Antibody Fv variants against a bacterial HicA family toxin

The binder covered one face of a helix, the neighbouring strands and several loops on the target, a HicA family toxin from a type II toxin-antitoxin system. Structures and outcomes were all computed, with each effect judged by comparing predicted interfaces, and nothing was measured.

Target sequence: MNTERLLRKIKQGNVNNVALADLHRLLVGLGFDLARVRGSHHVYSHLECREIVNVQEVGGQAKPYQVRQIAHLIDRYNLELEA

Starting Fv: VH: EVQLQESGPSLVKPSQTLSLTCSVTGDILGVFKWSWIRKFPGNKLEYMGYIDYLDLIYYHPSLKSRISITRDTSKNQYYLQLNSVTTEDTATYYCASHMGVVWGAGTTVTVSS VL: DIVLTQSPATLSVTPGDSVSLSCRASQSVRSRLHWYQQKSHESPRLLIKYASELMSGIPSRFSGSGSGTDFTLSINSVETEDFGMYFCQQSRRLHQTFGGGTKLEIK

Backbone model:
Amino acid sequence: MNTERLLRKIKQGNVNNVALADLHRLLVGLGFDLARVRGSHHVYSHLECREIVNVQEVGGQAKPYQVRQIAHLIDRYNLELEA
Amino acid sequence: EVQLQESGPSLVKPSQTLSLTCSVTGDILGVFKWSWIRKFPGNKLEYMGYIDYLDLIYYHPSLKSRISITRDTSKNQYYLQLNSVTTEDTATYYCASHMGVVWGAGTTVTVSS
Amino acid sequence: DIVLTQSPATLSVTPGDSVSLSCRASQSVRSRLHWYQQKSHESPRLLIKYASELMSGIPSRFSGSGSGTDFTLSINSVETEDFGMYFCQQSRRLHQTFGGGTKLEIK
């Protein structure tokens, strides 16, 4: 899925069926850095964001509640895709 | 600790394809992104691109038409191909881990007839 | 492209001097500016990431400052092992760029 389309999708509350690869691409585009991978857990940080983002992979997809947490952080910190 | 080592030809003729390998050894589980950077004569550095652990790829816009970065996770090897080289591609080529924390030793490639 | 302009091109000093190296960006890179050292016949070494974060194992005489477009690498009391090239790099854009470098040399 195109990164801009995914961003709109999750900001509208549509957090189901998000592929890990698509979410990873979105997080990188928003300025997140991967800090660590432990098992199925992918941990990201952002220079302007206090919270650590954990994404758990299940069957190639991210869990909806974690996608929802990311959508909240995008709104709270006014994160935008970086060119 | 992780170690990166570049390998490949030191001389390539114009119009040919430059192919380099980055071999990664040691504590490889902490490395999530592999970059290619080159240093031209005159000490100019150019970020060529990367591939990451989820196969997200980035290429320098000026190289996009002729660069390919790929990997073989079973061998812990990361590959650079640069097509249609000219003498302007003469440089020392480095592979580096994420954020440039660890660099390989570099390999000098000369493009000449 | 974000152009990084480093000045001076060459800085000649005596061990014990304190120095500042400048990196100016053509547009804001916020704090996504990193400093490398490259000595003769060696690979680059990351000194400072995110403008001011000193990497583990780097002597405390190195420090970084700045945000936006103006950045400084400072070396308090230069030692003989500090001579070499210094590069800044921005990672604000996926198209990452380096500065032209500053050569720190013995006077």

Numbering runs sequentially along each chain, and binder residues are labelled VH or VL. Each variant was built on, and compared with, the baseline, meaning the best design up to that point.

1. VH p.Phe32Leu changed a CDR-H1 ring that lay against target Leu34, Arg36 and Val37. The modelled interaction got stronger, and this became the baseline. Leucine kept those partners and added target Ala35, although VH Tyr53 lost touch with target Leu34 and His42. A smaller, branched side chain may have fitted this strand more closely.

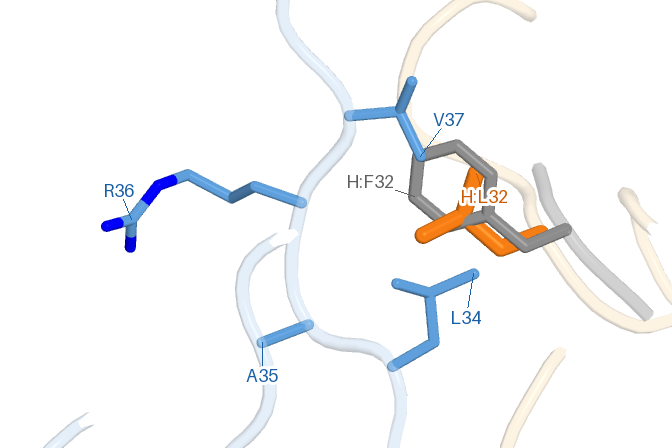
VH p.Phe32Leu beside target Leu34 to Val37, with the old side chain gray, the new one orange and target residues blue. Throughout, dashed lines are the polar contacts of just the one model drawn; the description keeps to bonds found in a majority of the models.

2. VL p.Arg30Pro + p.Leu94Phe replaced a CDR-L1 arginine salt-bridged to target Glu48 and a CDR-L3 leucine that only grazed target Val28 and Ala83. The predicted effect was positive, and both mutations were kept. Pro30 gave up the salt bridge, but Phe94 settled against target Arg25, Val28 and Gly29, and VL Arg32 paired with target Asp33. Better coverage of the helix plausibly outweighed the loss, though neither mutation was tested alone.

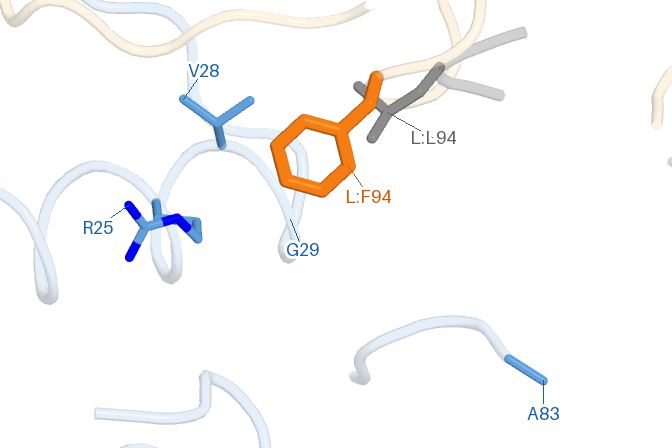
VL p.Leu94Phe with target Arg25, Val28, Gly29 and Ala83.

3. VH p.Tyr58Val + VL p.Arg92His altered a CDR-H2 tyrosine with no steady target contact and a CDR-L3 arginine paired with target Glu82. The variant scored above the baseline and replaced it. Val58 stayed clear of the target, His92 hydrogen-bonded to Glu82, and VL Arg93 gained a hydrogen bond to the backbone of target Glu80. The loop may have seated better, but the credit could not be divided.

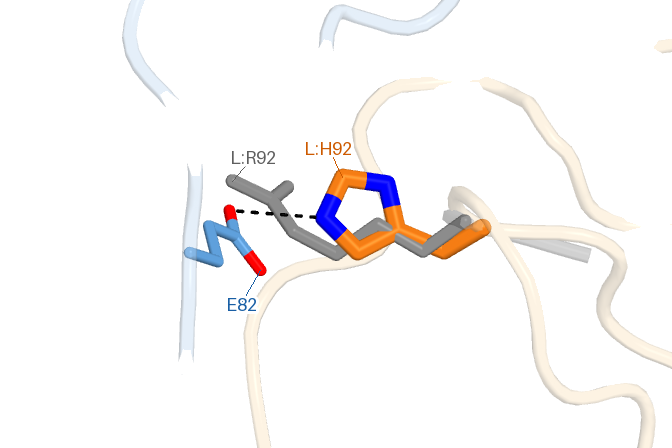
VL p.Arg92His with target Glu82.

4. VH p.Leu56His + VL p.Tyr50Trp + VL p.Arg93Leu changed three contact residues. Leu56 had rested on target His24, Arg25 and Val28, while Tyr50 hydrogen-bonded to target Asp33 and touched Leu47. Arg93 had bonded to the backbone of target Gly29 and Glu80, lain against Leu30 and formed a salt bridge with Glu82. A large predicted loss followed, and the baseline stood. His56 missed Val28, Trp50 lost the Asp33 bond, and Leu93 merely brushed Glu82. Any of these could have contributed.

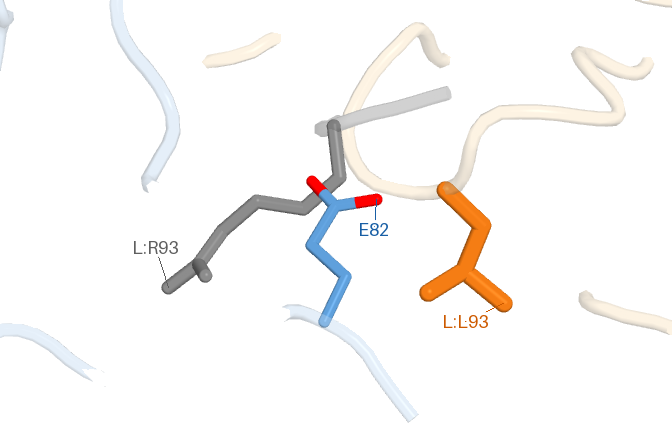
VL p.Arg93Leu near target Glu82, with the old binder laid onto the new pose.

5. VL p.Arg93Ala shortened that same arginine, with its backbone bonds and salt bridge, on its own. The variant scored far below the baseline and was dropped. Alanine only touched target Glu82, and VL Phe94 slipped off target Arg25. Arginine's long reach and hydrogen-bond donors probably anchored CDR-L3 between the target's loops.

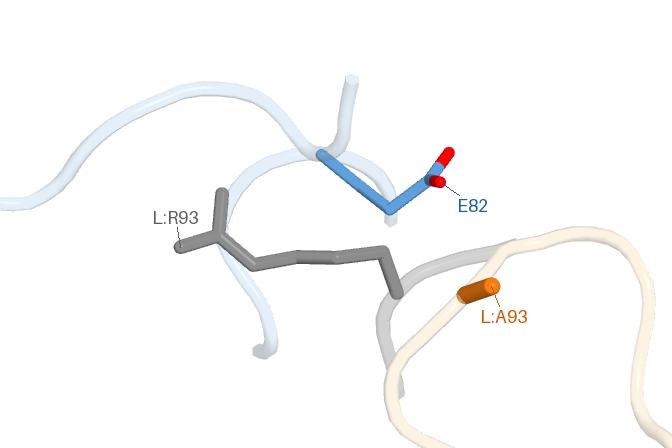
VL p.Arg93Ala near target Glu82, with the old binder laid onto the new pose.

6. VL p.Ser31Glu + p.Tyr50Asn + p.His92Phe replaced a serine skimming target Leu47, the tyrosine on target Asp33 and Leu47, and the histidine bonded to target Glu82. The modelled interaction got weaker, so none was kept. Glu31 and Asn50 only grazed Leu47, and Phe92 only grazed target Gly31. Losing the hydrogen bonds to both acidic residues was a possible cause.

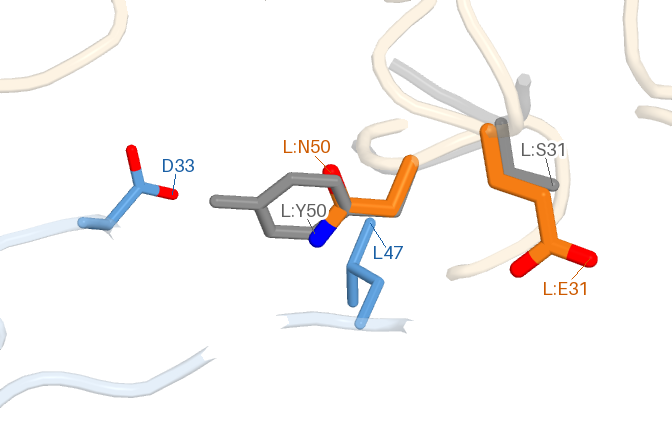
VL p.Tyr50Asn + p.Ser31Glu with target Asp33 and Leu47.

7. VH p.His98Asn + VL p.Arg32Ser + VL p.Arg93Tyr changed a CDR-H3 histidine without steady contact, a CDR-L1 arginine engaging target Gly31, Asp33 and Leu47, and the arginine between the target's loops. The combination was predicted to impair binding severely and was set aside. Asn98 and Ser32 made no steady contact, and Tyr93 scarcely reached target Glu82. Given variant 5, removing Arg93 could account for much of this.

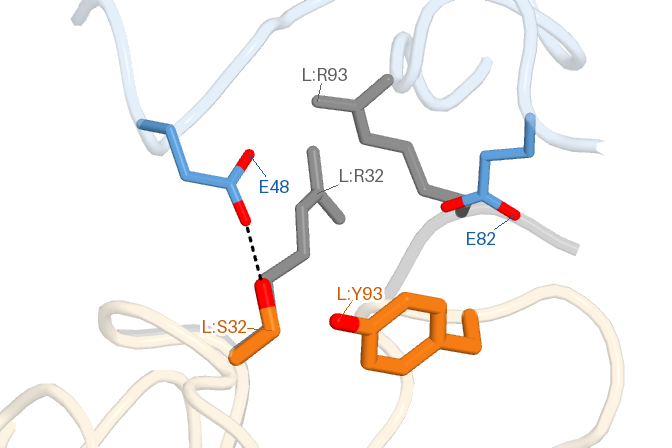
VL p.Arg93Tyr + p.Arg32Ser near target Glu48 and Glu82, with the old binder laid onto the new pose.

8. VH p.Leu54Phe enlarged a CDR-H2 residue nestled among target Leu20, His24, Leu34 and His42. The predicted effect was neutral, and the baseline stayed. Phenylalanine kept those contacts and added target Ala21, while VH Tyr53 regained target Leu34. This largely nonpolar patch apparently accepted either side chain.

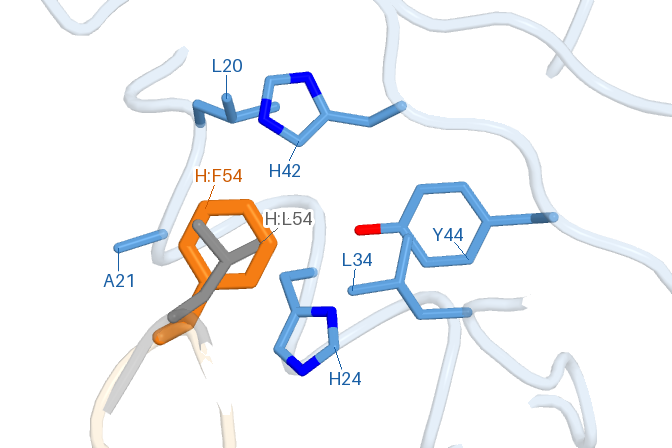
VH p.Leu54Phe with target Leu20, Ala21, His24, Leu34, His42 and Tyr44.

9. VH p.Leu54Arg put a positive charge among the same target leucines and histidines. The predicted effect was strongly negative, and the mutation was discarded. The complex could not be modelled with confidence, so no new contacts could be read. Burying a charge in that patch was probably costly.

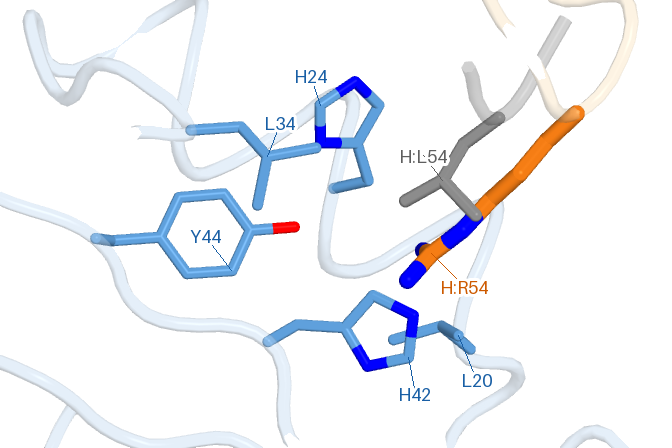
VH p.Leu54Arg laid onto the earlier design's pose, with target Leu20, His24, Leu34, His42 and Tyr44.

10. VH p.Leu54Phe + VL p.Pro30Val + VL p.Arg32Asn changed that leucine again, along with a proline grazing target Glu48 and the arginine paired with target Asp33. The variant scored about level with the baseline and was not adopted. Phe54 sat as in variant 8, Val30 leaned on Glu48, and Asn32 only brushed target Leu47. The Asp33 salt bridge seemed dispensable here, unless the other mutations compensated.

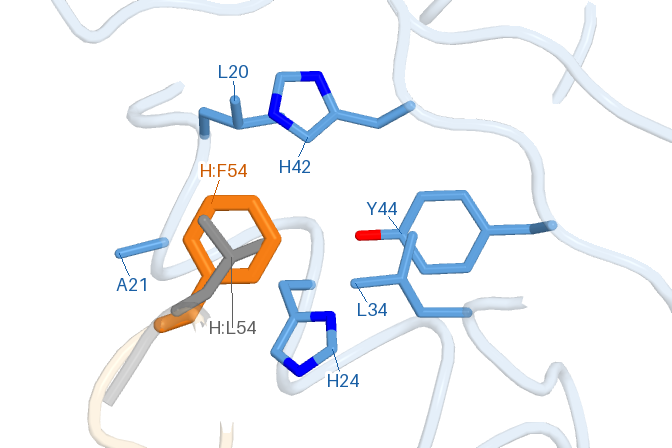
VH p.Leu54Phe with target Leu20, Ala21, His24, Leu34, His42 and Tyr44.

11. VH p.Asp52Glu + VL p.Arg93Ser + VL p.Phe94Tyr altered a CDR-H2 aspartate hydrogen-bonded to target His24, the arginine on target Gly29, Leu30, Glu80 and Glu82, and the ring against the helix. The modelled interaction got much weaker, and the baseline held. No reliable binding pose emerged. Loss of Arg93 may have sufficed, leaving the other two effects unknown.

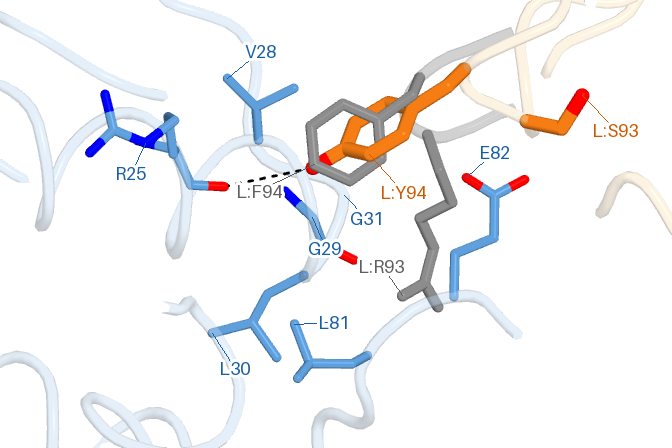
VL p.Arg93Ser + p.Phe94Tyr with target Arg25, Val28 to Gly31, Leu81 and Glu82.

12. VL p.Met55Glu changed a CDR-L2 residue with no steady target contact. There was no clear predicted gain or loss, and methionine stayed. Glutamate also made no lasting contact, which probably explained the indifference.

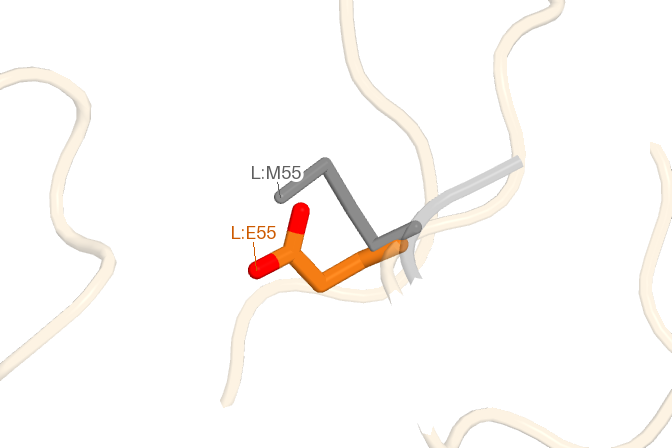
VL p.Met55Glu, with no target residue close enough to be drawn.

13. VH p.Tyr50Ser + VL p.Arg93Tyr replaced a CDR-H2 tyrosine just touching target Val28 and the arginine linking target Gly29, Glu80 and Glu82. The variant scored below the baseline and was not kept. Ser50 had no steady contact. This time Tyr93 lay on target Leu30 and Glu82 and bonded to the Glu80 backbone, but lacked the Gly29 bond and the salt bridge. Partial mimicry of arginine may explain why the loss was milder than in variant 7.

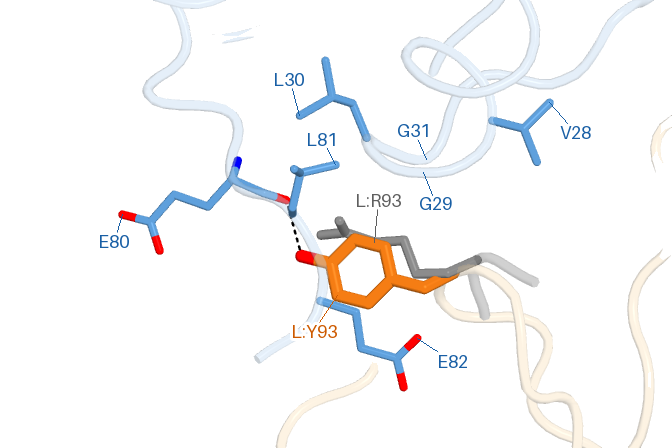
VL p.Arg93Tyr with target Val28 to Gly31 and Glu80 to Glu82.

14. VH p.Leu56Phe + VL p.Phe94Gly changed two residues sharing target Arg25 and Val28, with Leu56 also on His24 and Phe94 on Gly29. The result was a large predicted loss, leaving the baseline in place. Phe56 kept leucine's partners, but Gly94 left the helix, and VL Arg93 lost its Gly29 bond and Glu82 salt bridge. The missing ring, perhaps with glycine's flexibility, was the likelier cause.

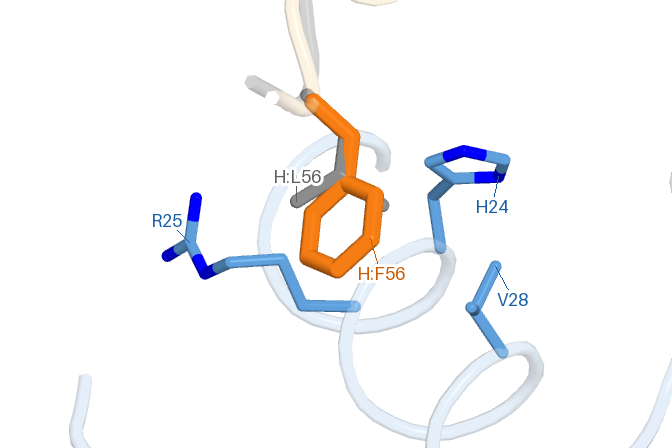
VH p.Leu56Phe with target His24, Arg25 and Val28.

15. VL p.Ser31Thr + p.His92Tyr + p.Phe94Leu replaced the serine near target Leu47, the histidine bonded to target Glu82 and the ring on target Arg25, Val28 and Gly29. The variant fell far below the baseline and was dropped. Thr31 still grazed Leu47, Tyr92 lost the hydrogen bond, and Leu94 contacted Glu82 instead of the helix. VL Arg93 lost its bonds to the Gly29 and Glu80 backbone, suggesting again that Phe94 helped position it.

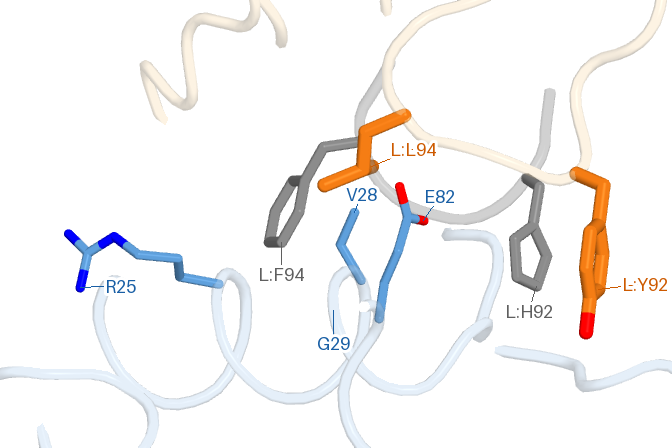
VL p.Phe94Leu + p.His92Tyr with target Arg25, Val28, Gly29 and Glu82.

16. VH p.Leu54Phe + VH p.His98Asn + VL p.Ser91Asp changed the leucine among target Leu20, His24, Leu34 and His42, plus CDR-H3 and CDR-L3 residues without steady contacts. The set was predicted to improve binding and became the baseline. Phe54 kept leucine's partners, while Asn98 and Asp91 stayed off the target. VL Arg93 gained a bond to the target Leu30 backbone and contact with Gly31, although its salt bridge and the VL His92 bond to Glu82 disappeared. Since Phe54 alone had been neutral, the other mutations may have helped indirectly, but the contacts did not show how.

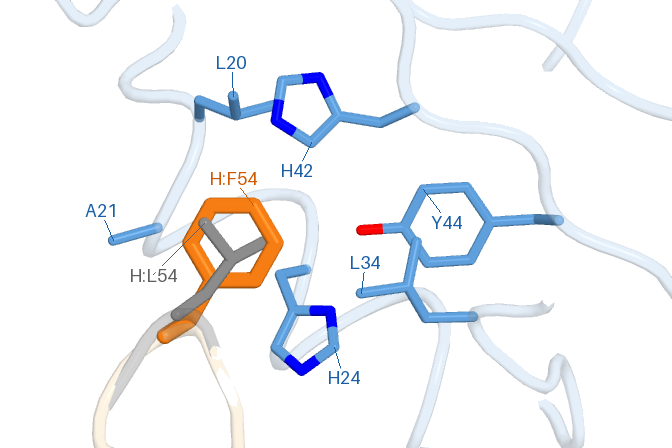
VH p.Leu54Phe with target Leu20, Ala21, His24, Leu34, His42 and Tyr44.

Variant 16 was the best overall, scoring far above the starting Fv with a confidently predicted interface. It carried VH p.Phe32Leu + p.Leu54Phe + p.Tyr58Val + p.His98Asn and VL p.Arg30Pro + p.Ser91Asp + p.Arg92His + p.Leu94Phe.

Best design: VH: EVQLQESGPSLVKPSQTLSLTCSVTGDILGVLKWSWIRKFPGNKLEYMGYIDYFDLIVYHPSLKSRISITRDTSKNQYYLQLNSVTTEDTATYYCASNMGVVWGAGTTVTVSS VL: DIVLTQSPATLSVTPGDSVSLSCRASQSVPSRLHWYQQKSHESPRLLIKYASELMSGIPSRFSGSGSGTDFTLSINSVETEDFGMYFCQQDHRFHQTFGGGTKLEIK

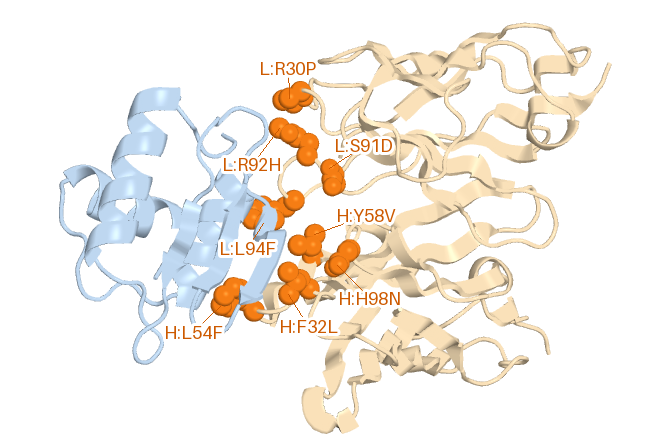
The whole final complex, with the target pale blue, the binder pale orange and side chains that differ from the start as orange spheres.

The predictions favored arginine at VL 93, hydrogen-bonding to the backbone of target Gly29, Leu30 and Glu80, with phenylalanine at VL 94 against target Val28 and Gly29. They also favored nonpolar side chains over the helix and strands: leucine or phenylalanine at VH 54, and leucine at VH 32 on target Leu34, Arg36 and Val37. VH Leu56 on the helix, VH Asp52 on target His24 and VL Tyr50 on target Asp33 looked worth keeping, though they were changed only in combinations. Salt bridges to target Glu48, Asp33 and Glu82 could each be given up in some variant without a net predicted loss. The changes to avoid were replacing VL Arg93, placing a charged residue such as arginine at VH 54 and, less certainly, shrinking VL Phe94.